# Reading an antibody interface on an ArnR1-like winged helix domain

The starting design is an antibody Fv that sits against helices of an ArnR1-like winged helix-turn-helix domain-containing protein from the TACK group.

Target: MWWRLLKFKRSYYEIIYDILRFCVKPRRISGIAQHCNLNTVNAKKYLEELTRKGLIKKIDDSYITSEKGFEYLKAFEEFYRLLFA

Starting design: VH: DVQLQESGPSLVKPSQTLSLTCSVTGDSVTSKSRSWIRKFPGNRLEYMGYVKSDGGTVYNPSLKSRISITRDTSKNQYYLDLNSVTTEDTATYYCANYNLDYWGQGTLVTVSA VL: DIVLTQSPATLSVTPGNSVSLSCRASQSVSFFFHWYQQKSHESPRLLIKFAEYLASGIPSRFSGSGSGTDFTLSINSVETEDFGMYFCQQSFGSIGTFGGGTKLEIK

Modelled complex:
């Protein structure tokens, strides 16, 4: 991911991208926090908001990216391609 | 268990409308986006379009003047209508989930005079 | 339109040997890329989703790699039930497109 190459703070939207990209397979909150470099409190806040917006689905103790979540990923990819190509 | 089953005519004359039904069992037709795909003779696959959970549709631009995908939630079915068919529309037609993780068994439709 | 070019068109292999199938996209599809198997008289079956993830029930001898424009399906130690057609597919566009297929046949 291009913002990771800059080695600076991720924006809110980049953090959402990282979460949704990781959750293309079902993932538990501890794995999400670890992979996305978030503490568990912040990971929970993101996941609650993403669930409310319908970008991610919670199934039992796991999170999986929804159809709307895949639309976010594609839009983000195209935005970054246009901005940083 | 979730099942998708295509049904409809196996023979259609040129200029007519090809109409197929996908019957969904074990799941609500609206629980996910539902698609139609076809495979031509010679092993070419074409994604025809899909109907979203909210009822919106997305069609392949090559077909958008001829294609309609609709559904009936009370019958738990969704439908393909392809207008003005020619012999080039001869193919095996599949219903499937939007992400293509599950496919019906397919039905061969031949378009000939 | 995003064109997917599969190569080779036909691949002959002796069971027990390993093979790789190639698919190239005309523009980047990121990781929105999938592989399907279709045996004679069957519906297509999802093998690999999002370039690298094994679909449910698929044997671990199948694996996928790549991102952007170049993608590979690998079959380690081909078994007799693996012969058939293999298709790549992109889902980055609003309507996905498929490659022309690779036929895997017994040598």
């Amino acid at each position: 991911m291009w913002w990771r190459l800059l080695k600076f703070k991720r924006s809110y939207y980049e953090i959402i991208y990282d979460i949704l990209r990781f959750c293309v397979k079902p993932r538990r909150i501890s794995g999400i926090a670890q992979h996305c470099n978030l503490n568990t409190v912040n990971a929970k806040k993101y996941l609650e908001e993403l669930t409310r917006k319908g970008l991610i689905k919670k199934i039992d103790d796991s999170y999986i990216t929804s159809e709307k979540g895949f639309e976010y990923l594609k839009a983000f990819e195209e935005f970054y391609r246009l901005l940083f190509a | 268990d979730v099942q998708l089953q295509e049904s409809g005519p196996s023979l259609v004359k040129p200029s007519q409308t090809l109409s197929l039904t996908c019957s969904v069992t074990g799941d609500s037709v609206t629980s996910k986006s539902r698609s139609w795909i076809r495979k031509f003779p010679g092993n070419r696959l074409e994604y025809m379009g899909y109907v979203k959970s909210d009822g919106g549709t997305v069609y392949n631009p090559s077909l958008k003047s001829r294609i309609s995908i609709t559904r009936d939630t009370s019958k738990n079915q969704y439908y393909l209508d392809l207008n003005s068919v020619t012999t080039e529309d001869t193919a095996t037609y599949y219903c499937a989930n939007y992400n293509l993780d599950y496919w019906g068994q397919g039905t061969l439709v031949t378009v000939s005079a | 339109d995003i064109v997917l070019t599969q190569s080779p068109a036909t691949l002959s292999v002796t069971p027990g040997n390993s093979v790789s199938l190639s698919c190239r996209a005309s523009q980047s599809v990121s990781f929105f890329f999938h592989w399907y198997q279709q045996k004679s008289h069957e519906s297509p079956r999802l093998l690999i989703k999002f370039a690298e993830y094994l679909a449910s029930g698929i044997p671990s001898r199948f694996s996928g790699s790549g991102s952007g424009t170049d993608f590979t399906l690998s079959i380690n130690s081909v078994e007799t039930e693996d012969f058939g057609m293999y298709f790549c597919q992109q889902s980055f566009g609003s309507i996905g497109t498929f490659g022309g297929g690779t036929k895997l046949e017994i040598k």

Numbering runs sequentially along each chain. Binder residues carry a VH or VL prefix, and unprefixed residues belong to the target.

The light chain presents a row of aromatic rings. VL F31 rests on R21 and V24, VL F32 on F70, L73 and K74, and VL F92 on K74 and E77. VL F50 bridges V24 and F70, while VL Y53 lies against V24 and the loop residue K25. VL S30 hydrogen-bonds to E77, and the backbone of VL S91 to K74. On the heavy side, VH S33 hydrogen-bonds to E67 through backbone and side chain, with VH Y98 packed against the same glutamate.

Every structure here, and every verdict on binding, is computed rather than measured. Each step modifies the running best, and its substitutions are kept only if predicted binding improves.

## The V24–F70 patch and the E67 side

Step 1. Is the VL F31→K variant predicted to bind worse than the running best?

Result: Yes, far worse. The CDR-L1 ring covered R21 and V24, and with lysine the binder finds no reliable placement. Losing a flat hydrophobic surface while putting a positive charge beside arginine is a likely cause.

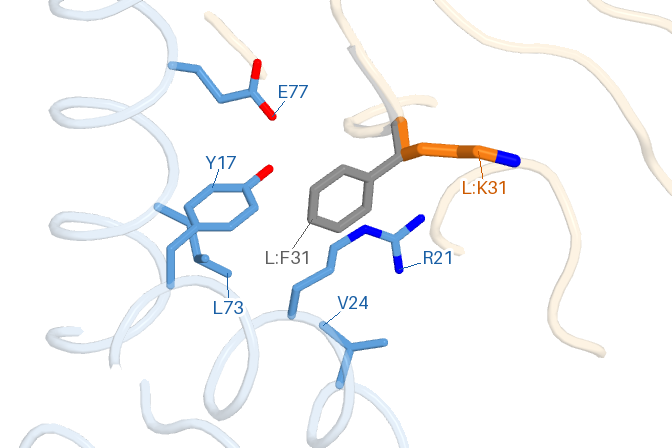
VL F31→K overlaid on the earlier pose near R21 and V24, with the old side chain gray, the new one orange and target residues blue. The close-ups each come from a single predicted structure, whose polar contacts are dashed; the text goes by what most predictions agree on, which may be fewer bonds.

Step 2. Where does VL F32→Q with VL F50→R belong: stronger binder, weaker binder, or no change?

Result: A much weaker binder, by prediction. Both rings met at F70. The binder now adopts a different pose, with the glutamine on I64 and the arginine on P26, suggesting that these polar replacements together cannot hold the hydrophobic patch.

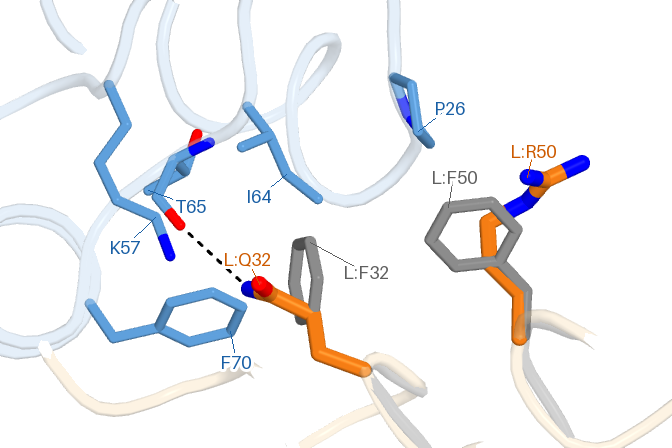
VL F32→Q and VL F50→R near P26, I64 and F70, with the old binder overlaid on the new pose.

Step 3. What happens to binding if we go with VH K32→Q?

Result: It is predicted to improve, making this the running best. Lysine and glutamine both only graze E67 from CDR-H1, and VL F92 actually loses its packing on E77. The contacts don't explain the gain.

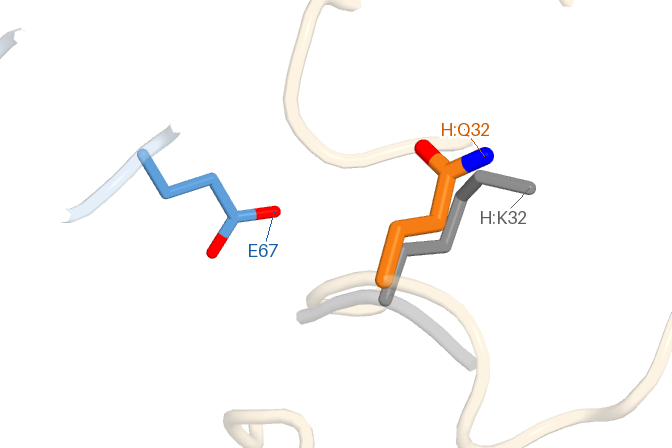
VH K32→Q beside E67.

Step 4. Does combining VH S33→N, VH Y98→K and VL F32→D make binding worse?

Result: Yes, the prediction is far worse, and no dependable pose emerges. The old residues bonded to E67, packed against it and covered F70, L73 and K74. Aspartate seems a poor fit for that largely nonpolar surface, but the blame cannot be divided.

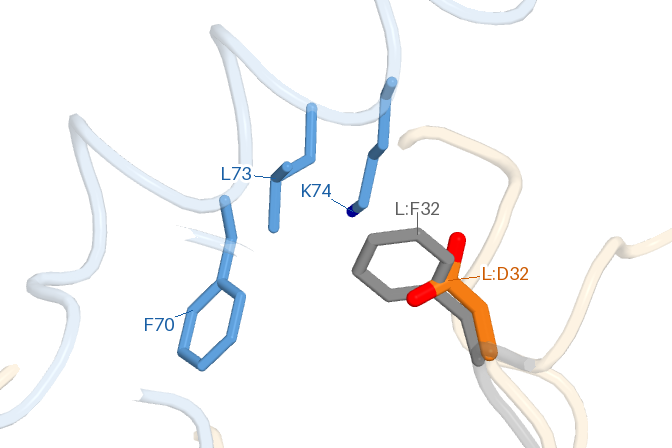
VL F32→D overlaid on the earlier pose near F70, L73 and K74.

Step 5. Stronger, weaker or unchanged: how does VH Y98→K with VL F50→I sort?

Result: Far weaker in the model. The CDR-H3 tyrosine lay against E67, whereas lysine only brushes E67 and E71 despite its complementary charge. Isoleucine keeps F70 but loses V24. Lost packing on both chains probably outweighs any attraction.

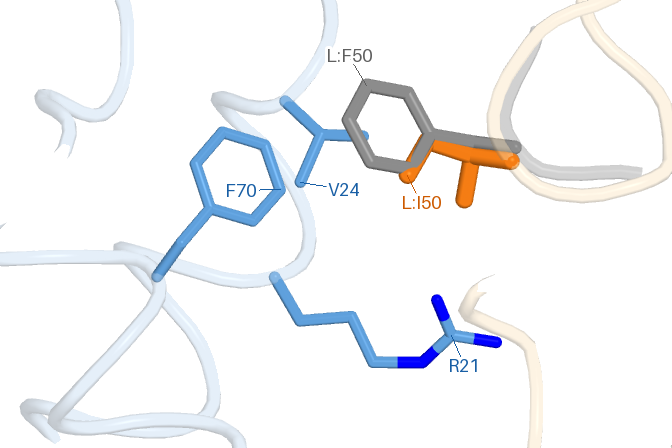
VL F50→I near R21, V24 and F70.

Step 6. What do VL F31→L and VL F50→Y do to binding?

Result: Predicted binding gets weaker. Tyrosine still spans V24 and F70, but leucine retains R21 and lets go of V24. The smaller side chain is a plausible cause, though the added hydroxyl could also matter.

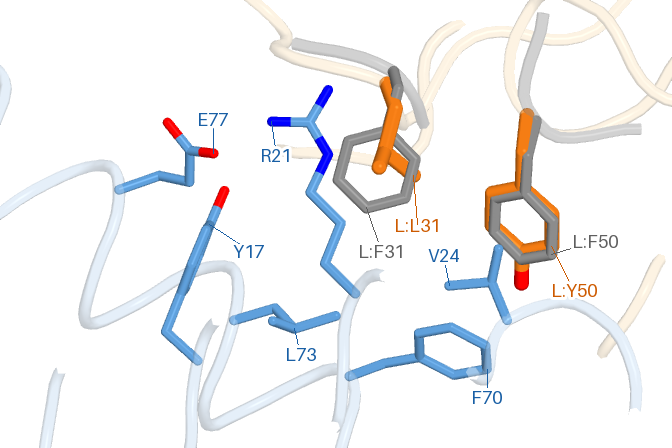
VL F31→L and VL F50→Y around R21, V24 and F70.

## Around K74 and E77

Step 7. Is VL F31→W worse at binding than the running best?

Result: No, they're predicted to be comparable, so phenylalanine stays. Tryptophan preserves the packing on R21 and V24, reaches L73, and hydrogen-bonds to Y17 and E77. Alongside the lysine and leucine variants, this suggests that an aromatic face matters here and extra contacts add little.

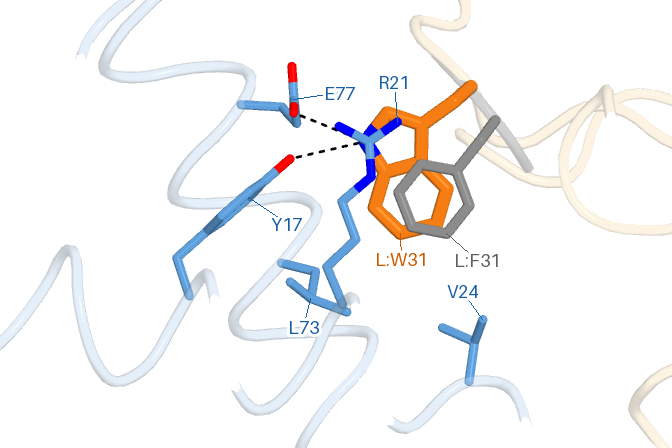
VL F31→W among Y17, R21, V24, L73 and E77.

Step 8. Which bin takes VL S30→G with VL G93→L: stronger, weaker or no change?

Result: Weaker, as modelled. Glycine has no hydroxyl to offer E77, so the serine's hydrogen bond disappears. The leucine only skims K74, as the glycine before it did, apparently giving nothing in return.

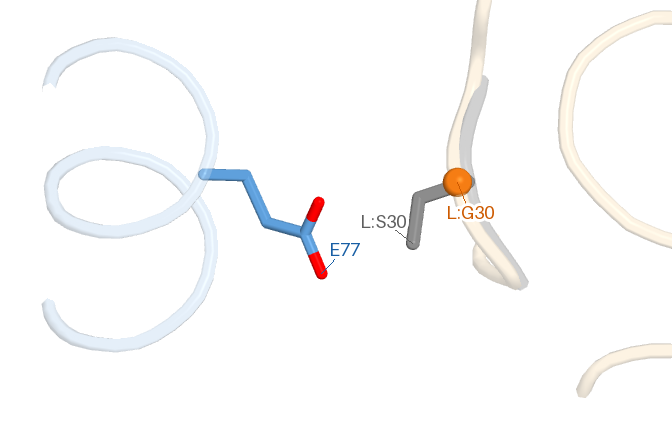
VL S30→G beside E77.

Step 9. What happens if we go with VH Q32→H, VL F50→I and VL F92→W?

Result: Computed binding falls sharply. Histidine remains marginal at E67, and tryptophan extends the CDR-L3 packing from K74 to E77 and E78. Isoleucine again loses V24. Its presence in step 5 too makes it a suspect, although it is never tested alone.

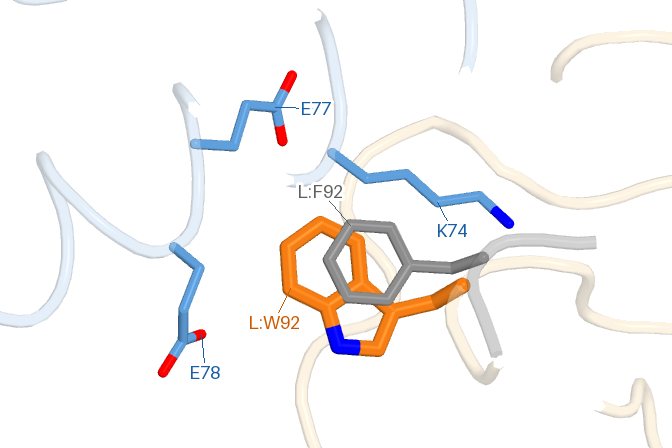
VL F92→W near K74, E77 and E78.

## CDR-L2 at K25, and the heavy-chain loops

Step 10. Is the variant with VH S33→G and VL Y53→E the poorer binder?

Result: Yes, it is predicted to be worse. Glycine keeps only the backbone bond to E67, and glutamate holds K25 but leaves V24. VL F32 also slips off L73. A new bond from VH S53 to E67 and restored packing of VL F92 on E77 apparently fail to compensate.

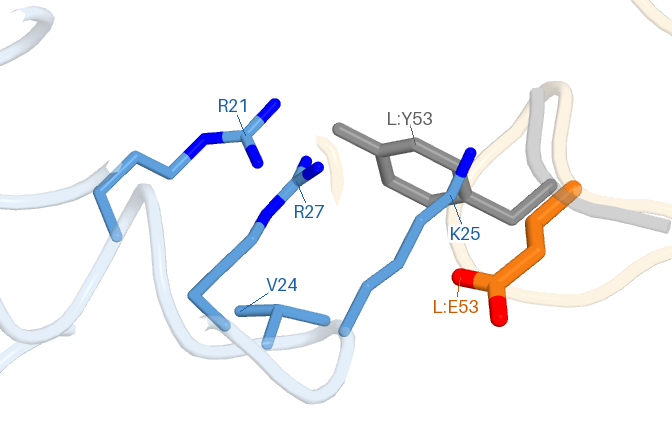
VL Y53→E near R21, V24, K25 and R27.

Step 11. Is VH N99→Q with VL Y53→I stronger, weaker or no different?

Result: A stronger binder by prediction, and both substitutions join the running best. The glutamine just reaches F70, where asparagine had no consistent contact. Isoleucine packs on K25, perhaps along its nonpolar stem, but loses V24, so leaving V24 need not be costly from this position. Neither substitution can be credited alone.

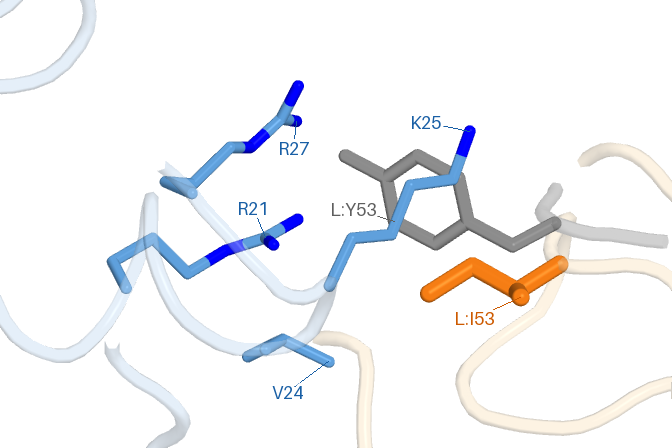
VL Y53→I near R21, V24, K25 and R27.

Step 12. How does binding respond to VH S53→A?

Result: It is roughly unchanged in the model, and serine stays. Neither residue makes lasting contact from this CDR-H2 position, so the hydroxyl appears dispensable.

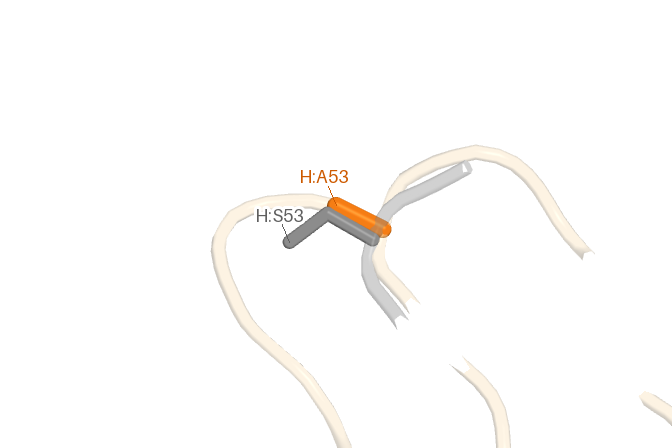
VH S53→A, with no target residue close enough to draw.

## The acidic residues E77 and E67

Step 13. Does VL S30→W bind worse than the running best?

Result: Yes, far worse by prediction. Tryptophan packs on E77 and R81 but gives up the serine's hydrogen bond, and neighboring VL F31 comes off V24. With the glycine variant, this points to a site suited to a small hydrogen-bond donor.

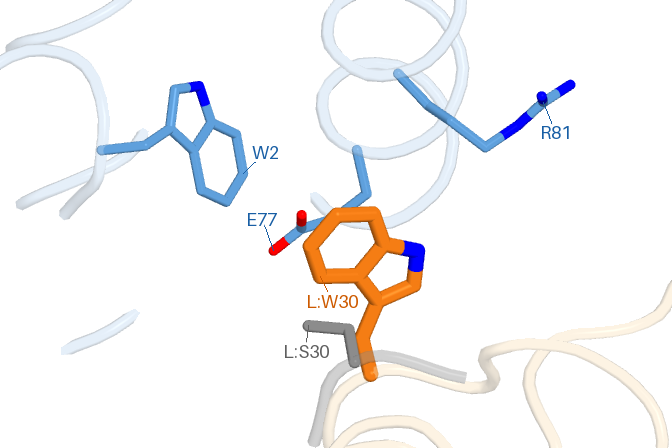
VL S30→W near W2, E77 and R81.

Step 14. How should we sort VH Y98→R, VL S30→R and VL F92→D: stronger, weaker or unchanged?

Result: Much weaker as computed, with no trustworthy pose. On paper, the arginines could pair with E67 and E77, and the aspartate with K74. But they replace rings that packed on those residues and the serine bonded to E77, and charge seems unable to make up for that fit.

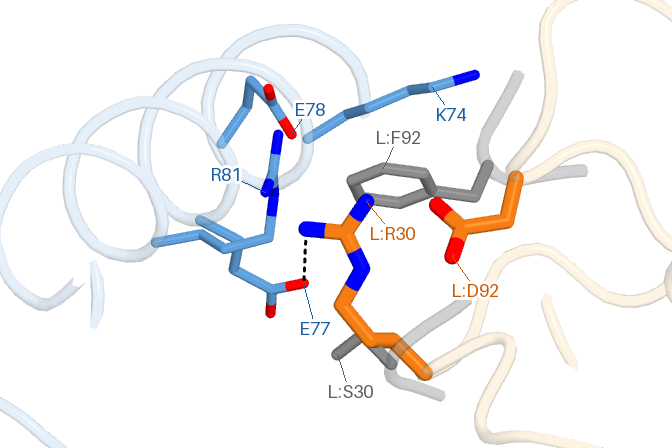
VL S30→R and VL F92→D near K74, E77, E78 and R81.

Step 15. What if we go with VH S33→G and VH Y98→F?

Result: Predicted binding weakens. Phenylalanine still packs on E67, while glycine again keeps just the backbone bond. The recurring loss suggests that the serine side chain matters, though the tyrosine's hydroxyl may contribute too.

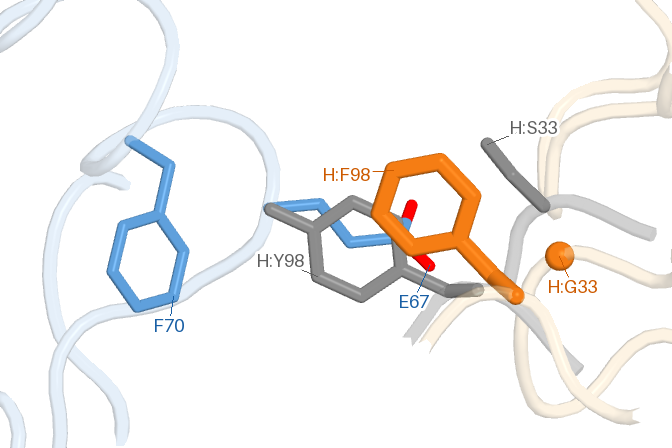
VH S33→G and VH Y98→F near E67 and F70.

## The K74 face and its surroundings

Step 16. Is VH K52→R with VL F32→W worse than the running best?

Result: Yes, worse in the model. Arginine, like lysine, hardly reaches E71. Tryptophan keeps F70 and K74 and adds L73 and a hydrogen bond to E77, but VL F92 loses its packing on K74. The larger ring may crowd its neighbor.

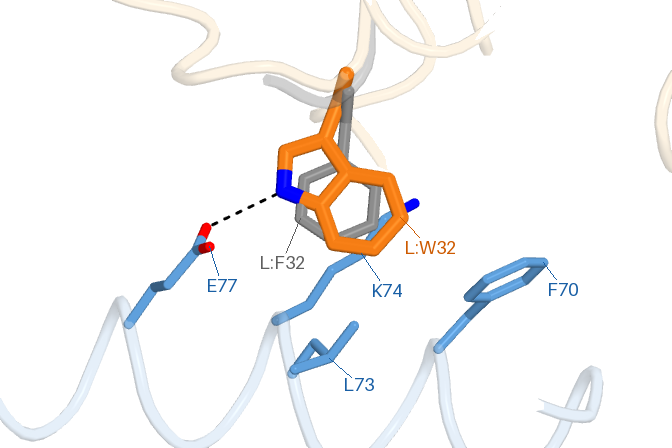
VL F32→W among F70, L73, K74 and E77.

Step 17. Stronger, weaker or no change for VL I53→D with VL S91→W?

Result: A weaker binder, by prediction. Aspartate still touches K25, and tryptophan keeps the backbone bond to K74, so the contacts leave the drop unexplained. As in step 10, an acid beside K25 brings no evident benefit.

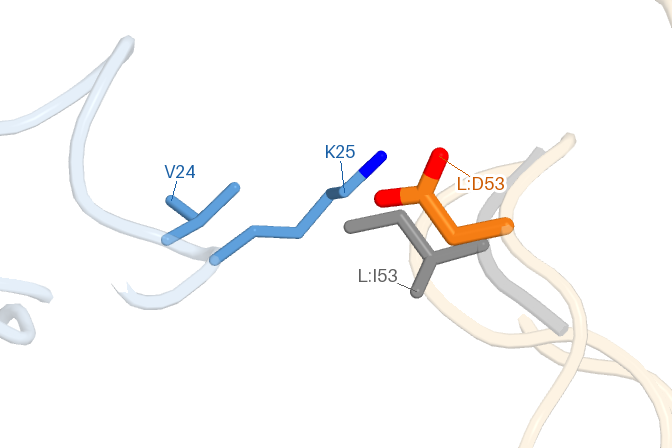
VL I53→D near V24 and K25.

Step 18. What happens to binding with VH S53→A, VH D101→E and VL F92→W?

Result: It is predicted to improve, and all three are kept. Neither heavy-chain position engages the target steadily, before or after, and the alanine was neutral alone. Tryptophan retains the packing on K74 and E77 and adds a backbone hydrogen bond to K74. That is the most visible explanation, but a contribution from VH E101 cannot be excluded. Tryptophan also featured in step 9's predicted drop, so its companions evidently matter.

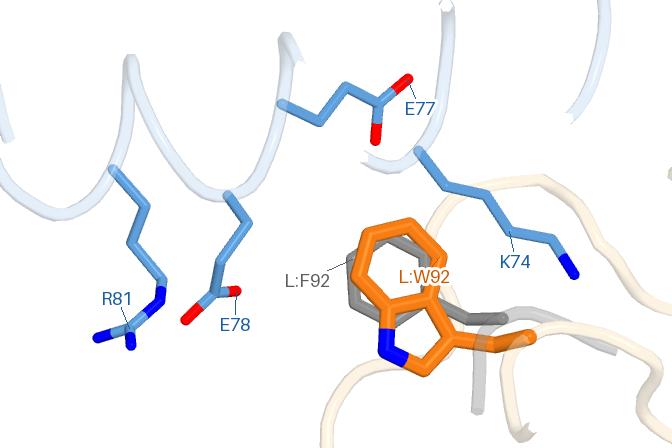
VL F92→W near K74, E77, E78 and R81.

## What this target wants

The best design overall comes from step 18. It carries VH K32→Q, VH S53→A, VH N99→Q, VH D101→E, VL Y53→I and VL F92→W. Its modelled interface is confident, and it is predicted to bind far better than the start.

Final design: VH: DVQLQESGPSLVKPSQTLSLTCSVTGDSVTSQSRSWIRKFPGNRLEYMGYVKADGGTVYNPSLKSRISITRDTSKNQYYLDLNSVTTEDTATYYCANYQLEYWGQGTLVTVSA VL: DIVLTQSPATLSVTPGNSVSLSCRASQSVSFFFHWYQQKSHESPRLLIKFAEILASGIPSRFSGSGSGTDFTLSINSVETEDFGMYFCQQSWGSIGTFGGGTKLEIK

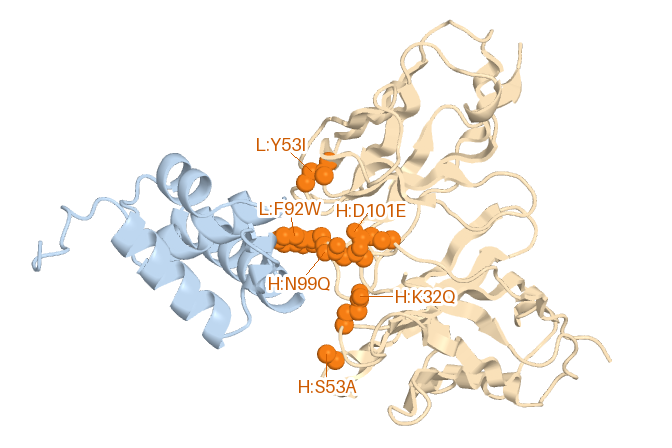
The final complex, with the target pale blue, the binder pale orange and side chains that differ from the start shown as orange spheres.

The predictions favor aromatic coverage of the surface formed by R21, V24, F70, K74 and E77. That means phenylalanine or tryptophan at VL 31, phenylalanine at VL 32 and VL 50, and tryptophan at VL 92 in the winning combination. At the edge, isoleucine suits VL 53, and in the final model it touches V24 as well as K25.

For the target's glutamates, the models prefer small hydroxyl donors: VL S30 at E77 and VH S33 at E67, with VH Y98 packed alongside. K74 takes backbone hydrogen bonds from VL 91 and VL 92. Neutral glutamine is favored over lysine at VH 32, for reasons the contacts don't reveal.

The predictions argue against trading the central rings for charged or smaller side chains, even when an opposite charge lies nearby. They also discourage removing either serine's hydroxyl, or adding bulk that gains contacts at the expense of a neighbor's packing.